The target is octaprenyl diphosphate synthase from Gammaproteobacteria, an enzyme that builds the isoprenoid tail of respiratory quinones. The sequence used here may cover just one domain.

Target sequence: MLDYSADGEQLGKNVGDDLNEGKPTLPLLHAMRHGTPEQAQMIRQAIEQGNGRHLLEPVLEAMNACGSLEWTRQRAEEEADKAIAALQVLPDTPWREALIGLAHIAVQRDR

Starting binder, a three-helix minibinder of 67 residues: QSEERAKAFLKRLKDFGSMSHAEQVEFARPLLPYALEELGEEYDETIRKVAKPMENLFSVLEDLDSR

Predicted complex (target, then binder):
């Protein structure tokens, strides 16, 4: 169950905006693939039709039950590893160093 | 001039960790063109090999925060 703290309130606003726009974000797609048939249909409808903000609470419950945010966080770590490896081919400039550092910090689990 | 901007960003790195993921992407995305500028245009494949993983990372981070 998602917390109603300040972080949970911001998450709810963000997911609600995505549902309204029909944005197929990774957490939503993950919950659609791994949720119950009812949860999958609900999320599919929101992505295809938009205007799904009224579905926010049951979608957040589906994401929590499926571990969708943790799964997406692991994907971010994987993509950060690929990005850092790719940056190694660039000349050693402050810009490369900045991007490498930012990639590491962005995916730290105990932020 | 470009180098000085990167040094300023590095000095602010501890503040970066407290940013939302959307703010982190907004901060980091403008740096990528400067890092790629050193390669020149004849290195299209190398530029793509760097740009794609970076854009993938930015996209996942934005999905985590949704802004």
């Amino acid at each position: 169950m998602l917390d109603y703290s300040a972080d949970g309130e911001q998450l709810g606003k963000n997911v609600g905006d995505d549902l309204n726009e029909g944005k197929p974000t990774l957490p939503l797609l993950h919950a659609m693939r791994h949720g119950t048939p009812e949860q999958a249909q609900m999320i599919r409808q929101a992505i295809e039709q938009g205007n799904g903000r009224h579905l926010l609470e049951p979608v957040l419950e589906a994401m929590n039950a499926c571990g969708s945010l943790e799964w997406t966080r692991q994907r971010a770590e994987e993509e950060a590893d690929k990005a850092i490896a790719a940056l190694q081919v660039l000349p050693d400039t402050p810009w490369r160093e900045a991007l490498i550092g930012l990639a590491h910090i962005a995916v730290q689990r105990d932020r | 001039q470009s180098e000085e901007r990167a040094k300023a960003f590095l000095k602010r790195l501890k503040d970066f960790g407290s940013m939302s993921h959307a703010e982190q992407v907004e901060f980091a995305r403008p740096l990528l063109p400067y890092a790629l500028e050193e390669l020149g245009e004849e290195y299209d494949e190398t530029i793509r090999k760097v740009a794609k993983p970076m854009e993938n990372l930015f996209s996942v981070l934005e999905d985590l925060d949704s802004r």

The site is mostly helical. It includes the target's nonpolar Leu87, Trp95, Leu99 and Leu102, several small alanines, the charged Glu79 and Lys82, and a neighboring patch around Leu26. All structures and binding effects described here come from computation, and none has been measured.

Each candidate is compared with the parent sequence, the best design up to that point. Changes are always made in the binder, and the residues they touch belong to the target.

Q: The first candidate carries E3D and Q24K. Binder Glu3 rests on target Pro94, and Gln24 on Ala106. Would you keep it or drop it?

A: Drop it; predicted binding suffers badly. The model cannot place the binder reliably, so there are no new contacts to interpret. Lysine's charge may be unwelcome near nonpolar Ala106, but this candidate alone cannot separate the two changes.

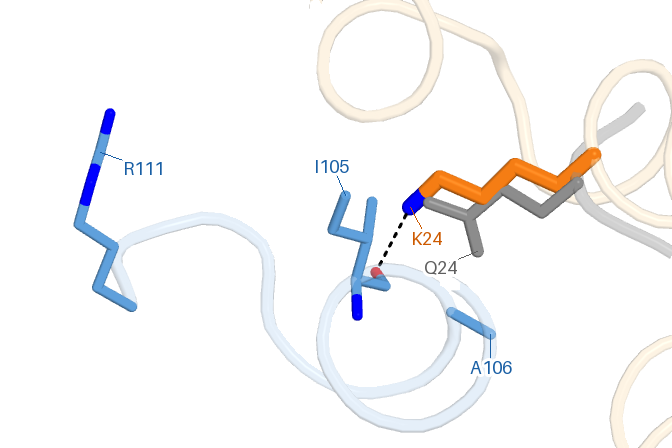
Q24K near target Ile105, Ala106 and Arg111, with the old side chain in gray, the new one in orange and target residues in blue. These views use one predicted model apiece and draw its polar contacts as dashes; only those that persist from model to model count as bonds in the text.

Q: Now E3D comes with P53H. Glu3 touches target Pro94, while Pro53, in the binder's third helix, meets Lys82, Ala83 and Ala86. Is this a worse binder than the parent sequence?

A: No, it is predicted to bind better, and both changes carry forward. Asp3 has no lasting contact. His53 stays against Lys82 and Ala83 and hydrogen-bonds to Glu79. That bond, and removing a proline from a helix, may explain the gain. Since E3D is tolerated here, Q24K is the likelier cause of the earlier loss.

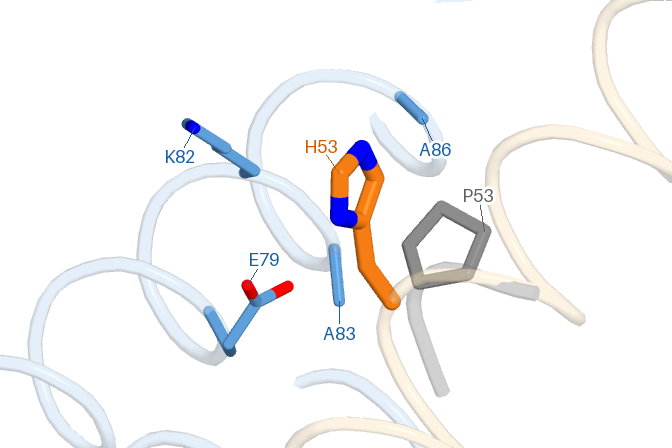
P53H beside target Glu79, Lys82, Ala83 and Ala86.

Q: Binder Glu38 leans on target Trp95, and Val60 on Leu26, Thr72, Arg75 and Ala76. Should I worry that E38D and V60I might wreck binding?

A: No, they are expected to enhance it, and both join the parent sequence. Asp38 lets go of Trp95, while Ile60 trades Thr72 for Glu79 and keeps its other neighbors. Isoleucine's extra carbon may fill this patch better, though neither change is tested alone.

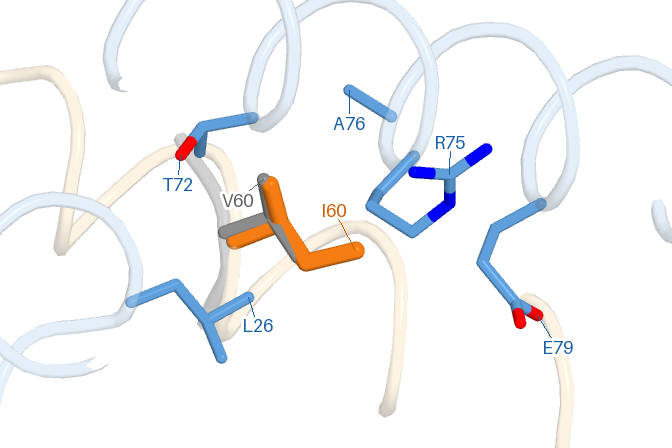
V60I among target Leu26, Thr72, Arg75, Ala76 and Glu79.

Q: Binder Gln24 and Leu61 both touch target Ala106, and Leu64 lies along Thr72 and Arg73. Would you keep a candidate with Q24M, L61K and L64E?

A: Drop it; computed binding is far worse. Met24 reaches Leu102, Ile105 and Ala106, and Lys61 hydrogen-bonds to the Ala106 backbone, but Glu64 retains only Thr72. Putting charges in place of two interface leucines probably costs more than the new contacts repay.

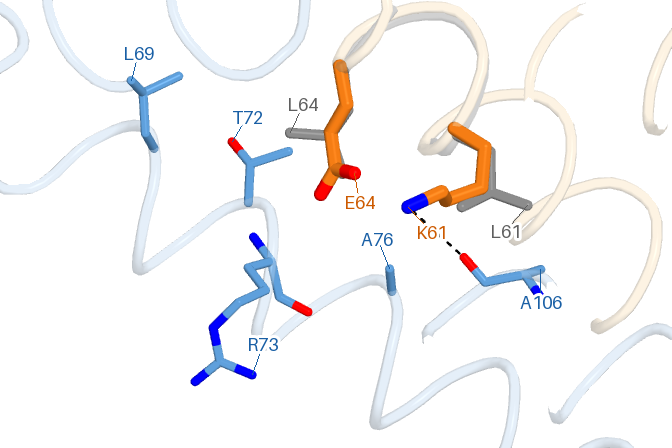
L64E and L61K with target Leu69, Thr72, Arg73, Ala76 and Ala106.

Q: Binder Ala6 sits against target Pro94 and Trp95, Val50 meets Ala86 and Leu87, and Phe58 has no consistent partner. Is the binder worse after A6N, V50W and F58Y?

A: Yes, it is predicted to bind worse. Asn6 hydrogen-bonds to Trp95, Tyr58 finds Ala106, and Trp50 spreads across Ala83, Leu87, Leu99 and Leu102, bonding to the Leu99 backbone. Meanwhile, binder Leu10 loses Ala98 and Leu57 loses Ala103. The bulky tryptophan may be disturbing the fit around it.

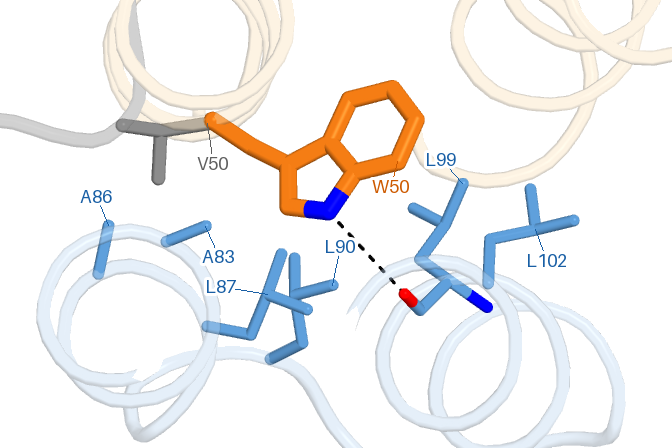
V50W among target Ala83, Ala86, Leu87, Leu90, Leu99 and Leu102.

Q: At the binder's tail, Ser66 only grazes target Asn14, and Arg67 brushes Asp18 and Glu21. Should S66G and R67D worry me?

A: No, they seem to leave predicted binding alone, and the parent sequence stays. Gly66 skims Asp7, Gln10, Leu11 and Asn14, and Asp67 just reaches Asp7. The tail is probably too loosely engaged here for even a charge reversal to matter.

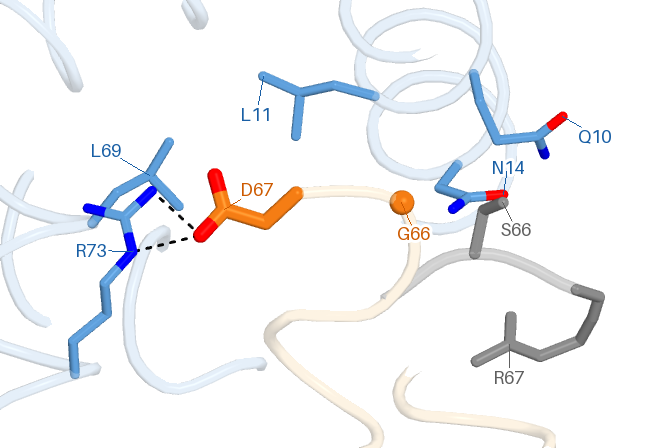
S66G and R67D near target Gln10, Leu11 and Asn14, with the old binder overlaid on the new pose.

Q: Binder Phe16 covers target Leu102 and Ile105, and Leu31 touches Leu99. Do you keep or drop F16R with L31K?

A: Drop them; modelled binding suffers. Neither Arg16 nor Lys31 holds on to the target. Leucine and isoleucine offer a charged group nothing to pair with, so the likely cost is lost hydrophobic contact.

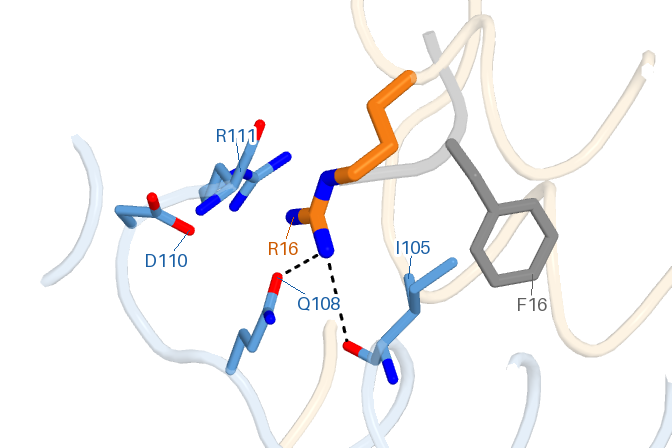
F16R near target Ile105, Gln108, Asp110 and Arg111, with the old binder overlaid on the new pose.

Q: The next candidate has L31F and Y43I. Binder Leu31 touches target Leu99, and Tyr43 lies over Leu90 and Pro91. Does it bind worse than the parent sequence?

A: Yes, the prediction is weaker binding. Phe31 meets Trp95 instead of Leu99, and Ile43 falls out of contact. Both replacements are hydrophobic, which suggests that shape and reach matter too.

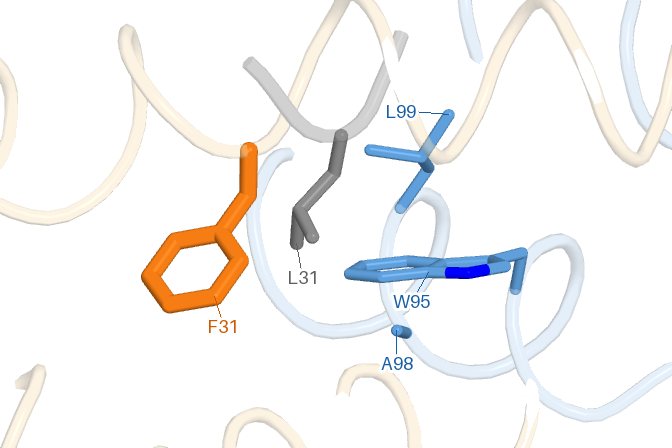
L31F beside target Trp95, Ala98 and Leu99.

Q: Binder Ala35 sits on target Trp95, and Val50 on Ala86 and Leu87. Could A35H and V50M wreck binding?

A: Yes, binding is predicted to worsen sharply. His35 still touches Trp95, but neighboring binder Tyr34 loses it, and Met50 keeps only Leu87. Both positions may lack room for larger residues, which would also fit the V50W candidate.

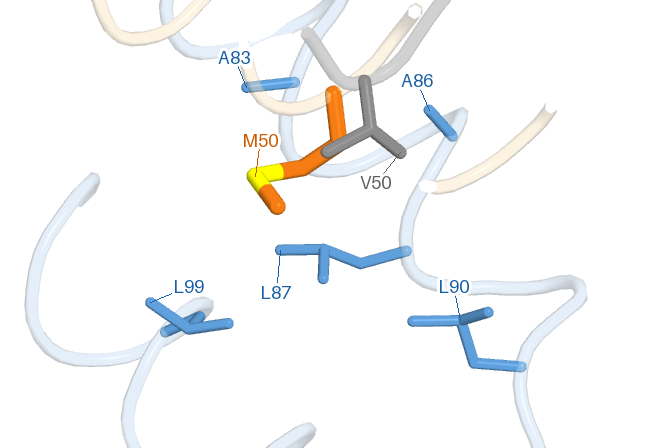
V50M among target Ala83, Ala86, Leu87, Leu90 and Leu99.

Q: Binder Leu10 lies against target Glu97 and Ala98, and Tyr34 against Trp95. Would you keep L10I and Y34R?

A: No, predicted binding falls. Ile10 and Arg34 keep the same partners, so their contacts do not explain the loss. Isoleucine branches closer to the backbone than leucine and might sit less comfortably, but either change could be responsible.

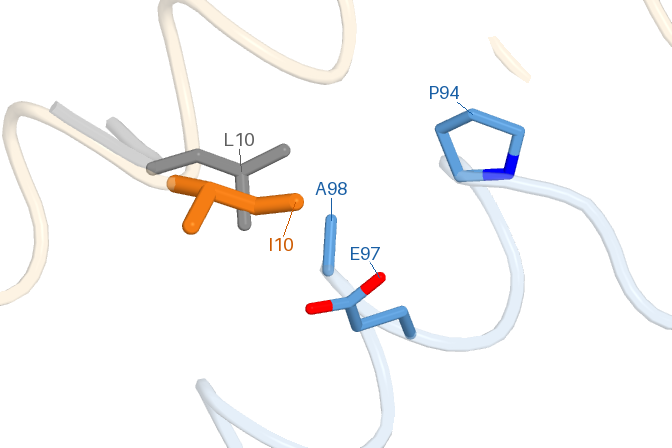
L10I beside target Pro94, Glu97 and Ala98.

Q: Binder Lys49 grazes target Ala86, Leu61 touches Ala106, and Glu62 has no regular contact. Is the binder worse with K49F, L61F and E62A?

A: Yes, its computed binding is much worse. Phe49 settles on Lys82 and Ala86, Phe61 stays on Ala106, and Ala62 remains unengaged. These contacts offer no clear cause, although both candidates that replace Leu61 fare badly, hinting that leucine fits there particularly well.

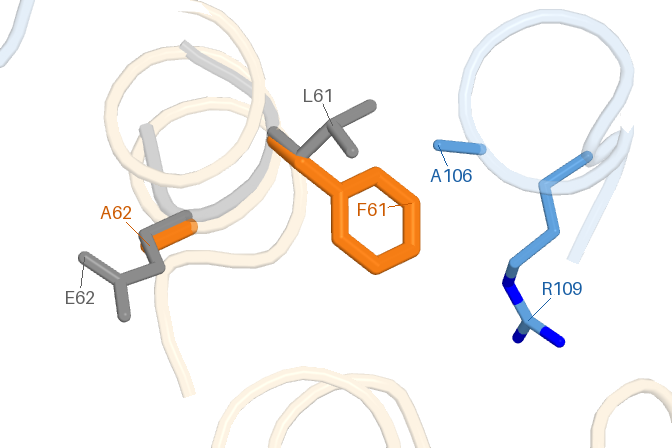
L61F and E62A near target Ala106 and Arg109.

Q: Binder Ser2 touches target Trp95 and hydrogen-bonds to it through its own backbone. Asp63 touches Thr25 and bonds to the Leu26 backbone. Should I be nervous about S2M and D63L?

A: Yes, binding is expected to weaken. Met2 leaves the target, and Leu63 touches Thr25 and Leu26 but has no side-chain group for hydrogen bonding. Losing polar anchors at both ends of the binder is a plausible reason.

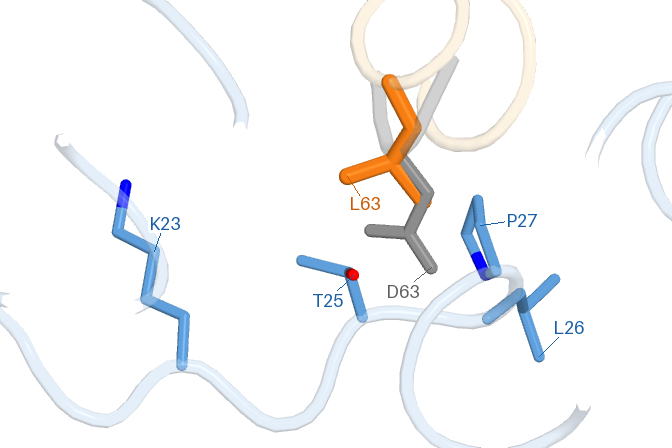
D63L beside target Lys23, Thr25, Leu26 and Pro27.

Q: Binder Phe9 has no persistent target contact, while Asn56 touches and hydrogen-bonds to Glu79. Keep or drop F9I and N56H?

A: Either way; predicted binding hardly shifts, and the parent sequence is retained. Ile9 gains a contact with Trp95, and His56 preserves the Glu79 bond. Asparagine and histidine can both donate hydrogen bonds, so they may do the same job here.

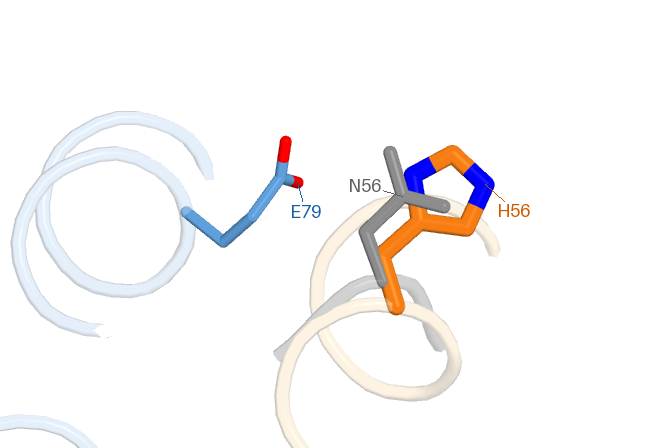
N56H beside target Glu79.

Q: Binder Asp3 touches target Trp95, and Leu57 sits among Ala76, Ala80 and Ala103. Do D3M and L57E make a worse binder?

A: Yes, according to the prediction. Met3 moves to Thr93 and Pro94. Glu57 touches Ala80, Ala103 and Val107 and hydrogen-bonds to the Val107 backbone. That bond may not cover the cost of pulling a carboxylate out of water into such nonpolar surroundings.

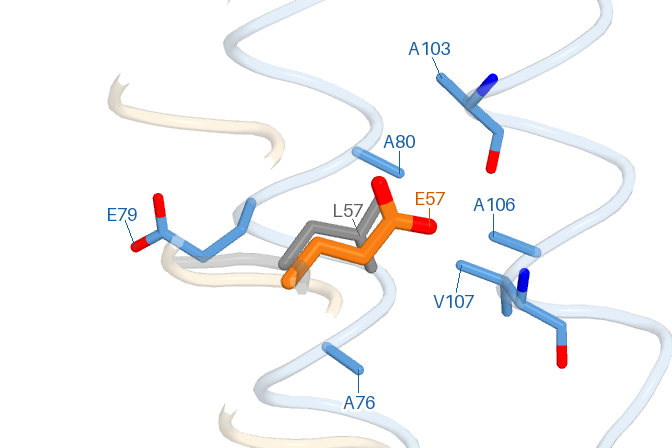
L57E among target Ala76, Glu79, Ala80, Ala103, Ala106 and Val107.

Q: Binder Phe9 is not regularly in contact, Leu39 meets target Leu90 and Pro91, and Ile60 meets Leu26, Arg75, Ala76 and Glu79. Might F9Y, L39F and I60F damage binding?

A: Yes, a large loss is predicted. Tyr9 reaches Trp95, Phe39 adds Thr93, Trp95 and Arg96, and Phe60 keeps the same neighbors. However, binder Ala35 loses Trp95 and Leu57 loses Ala103. The larger side chains may prop the surfaces apart, though none can be blamed individually.

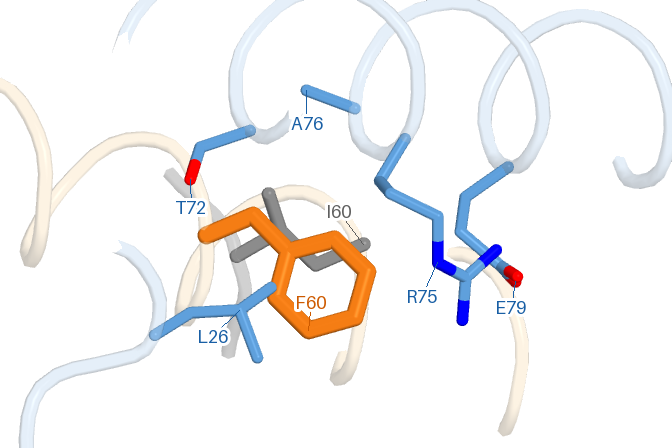
I60F among target Leu26, Thr72, Arg75, Ala76 and Glu79.

Q: Binder Gly17 skims target Ile105, Tyr34 rests on Trp95, and Leu57 touches Ala76, Ala80 and Ala103. Would you keep G17R, Y34Q and L57T?

A: Keep them; predicted binding improves, and all three enter the parent sequence. Arg17 lies along Ile105 and Gln108, Gln34 stays on Trp95, and Thr57 hydrogen-bonds to the Ala80 backbone. Unlike glutamate, threonine offers a bond at position 57 without bringing a charge, and arginine supplies a side chain where glycine has none. Both may help, but the credit cannot be divided.

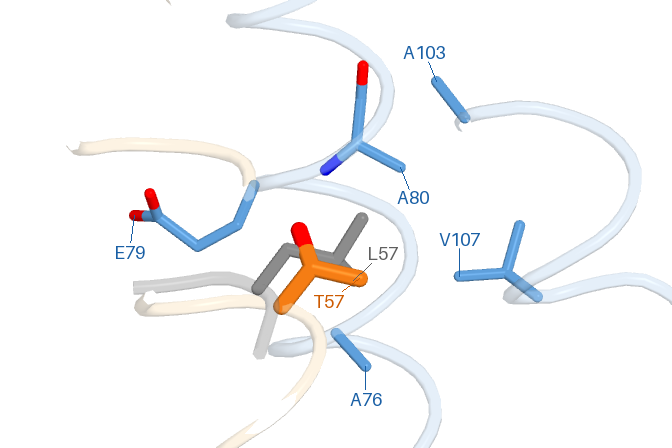
L57T among target Ala76, Glu79, Ala80, Ala103 and Val107.

Q: Binder Leu31 now spans target Trp95, Leu99 and Leu102, Met54 meets Ala83, Leu102 and Ala103, and Asp65 brushes Asn14. Is the binder worse after L31V, M54V and D65Y?

A: Yes, modelled binding is weaker. Val31 keeps only Trp95, and Val54 scarcely reaches Ala83 and Leu102. Tyr65 forms hydrogen bonds with Asn14 and the Arg109 backbone and touches Arg109, Asp110 and Arg111. These gains at the edge apparently fail to offset shorter side chains in the hydrophobic center.

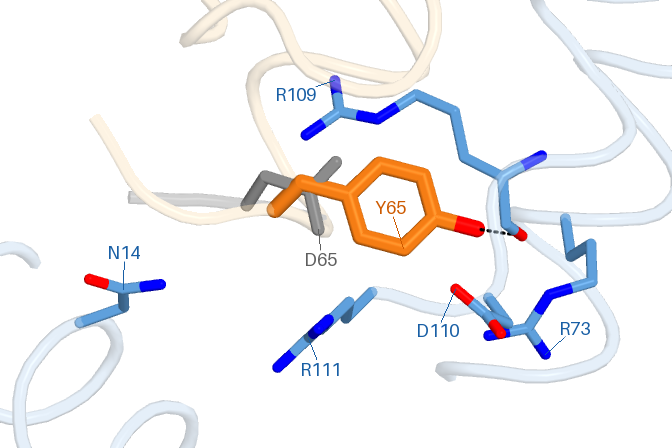
D65Y near target Asn14, Arg73, Arg109, Asp110 and Arg111.

Q: Binder Leu10 touches target Pro94, Glu97 and Ala98, and Leu32 touches Leu99. Should I worry about L10Y and L32E?

A: Yes, predicted binding is far worse, and the binder shifts position. Tyr10 ends up on Ile105, Glu32 loses contact, and binder Asp3, Arg5 and Ala6 give up contacts with Pro94 or Trp95. A poorly fitting ring at 10, a charge facing Leu99, or both may unseat the binder.

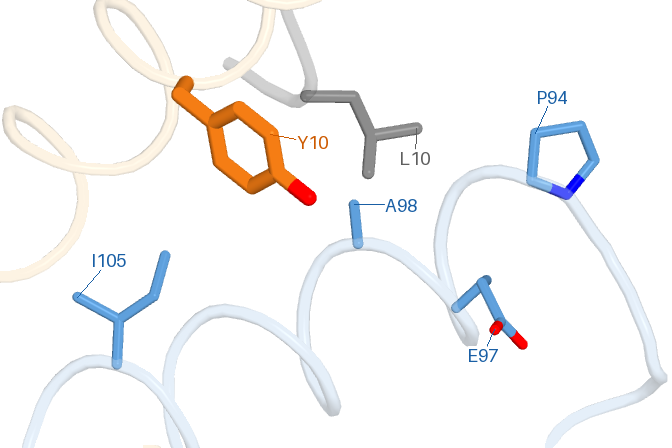
L10Y with target Pro94, Glu97, Ala98 and Ile105.

The best design overall carries E3D, G17R, Y34Q, E38D, P53H, L57T and V60I. It is predicted to bind far better than the starting binder, and its modelled interface is confident.

Final sequence: QSDERAKAFLKRLKDFRSMSHAEQVEFARPLLPQALEDLGEEYDETIRKVAKHMENTFSILEDLDSR

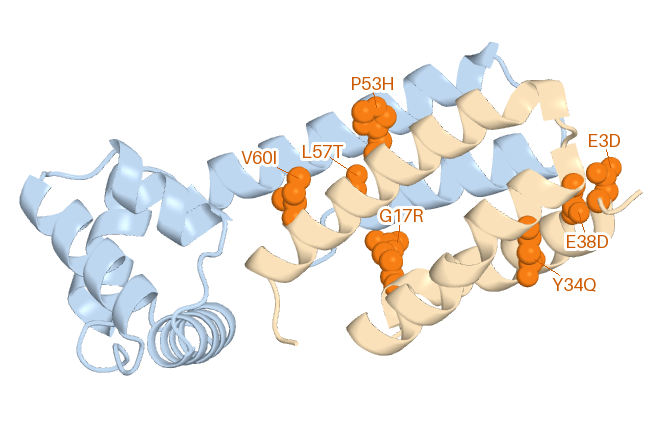
The final complex, with the target in pale blue, the binder in pale orange and side chains that differ from the start as orange spheres.

Since every candidate combines changes, lessons about single positions are inferences. The predictions favor a closely fitted hydrophobic center: binder Leu10 against target Pro94 and Ala98, Phe16 over Leu102 and Ile105, Leu31 and Leu32 on Leu99, and Met54 reaching Leu102 and Ala103. Small side chains appear to suit Ala35 against Trp95 and Val50 against Leu87, while medium aliphatic ones suit positions 39, 60, 61 and 64.

Around this center, the predictions favor well-placed polar groups: His53 and either asparagine or histidine at 56 for target Glu79, Thr57 for the Ala80 backbone, and Asp63 for the Leu26 backbone. Arginine fits at 17, along Ile105 and Gln108. They disfavor charges facing the nonpolar patches, bulky rings in place of snug aliphatic residues, and shortening the central side chains, even when the same candidate gains contacts elsewhere.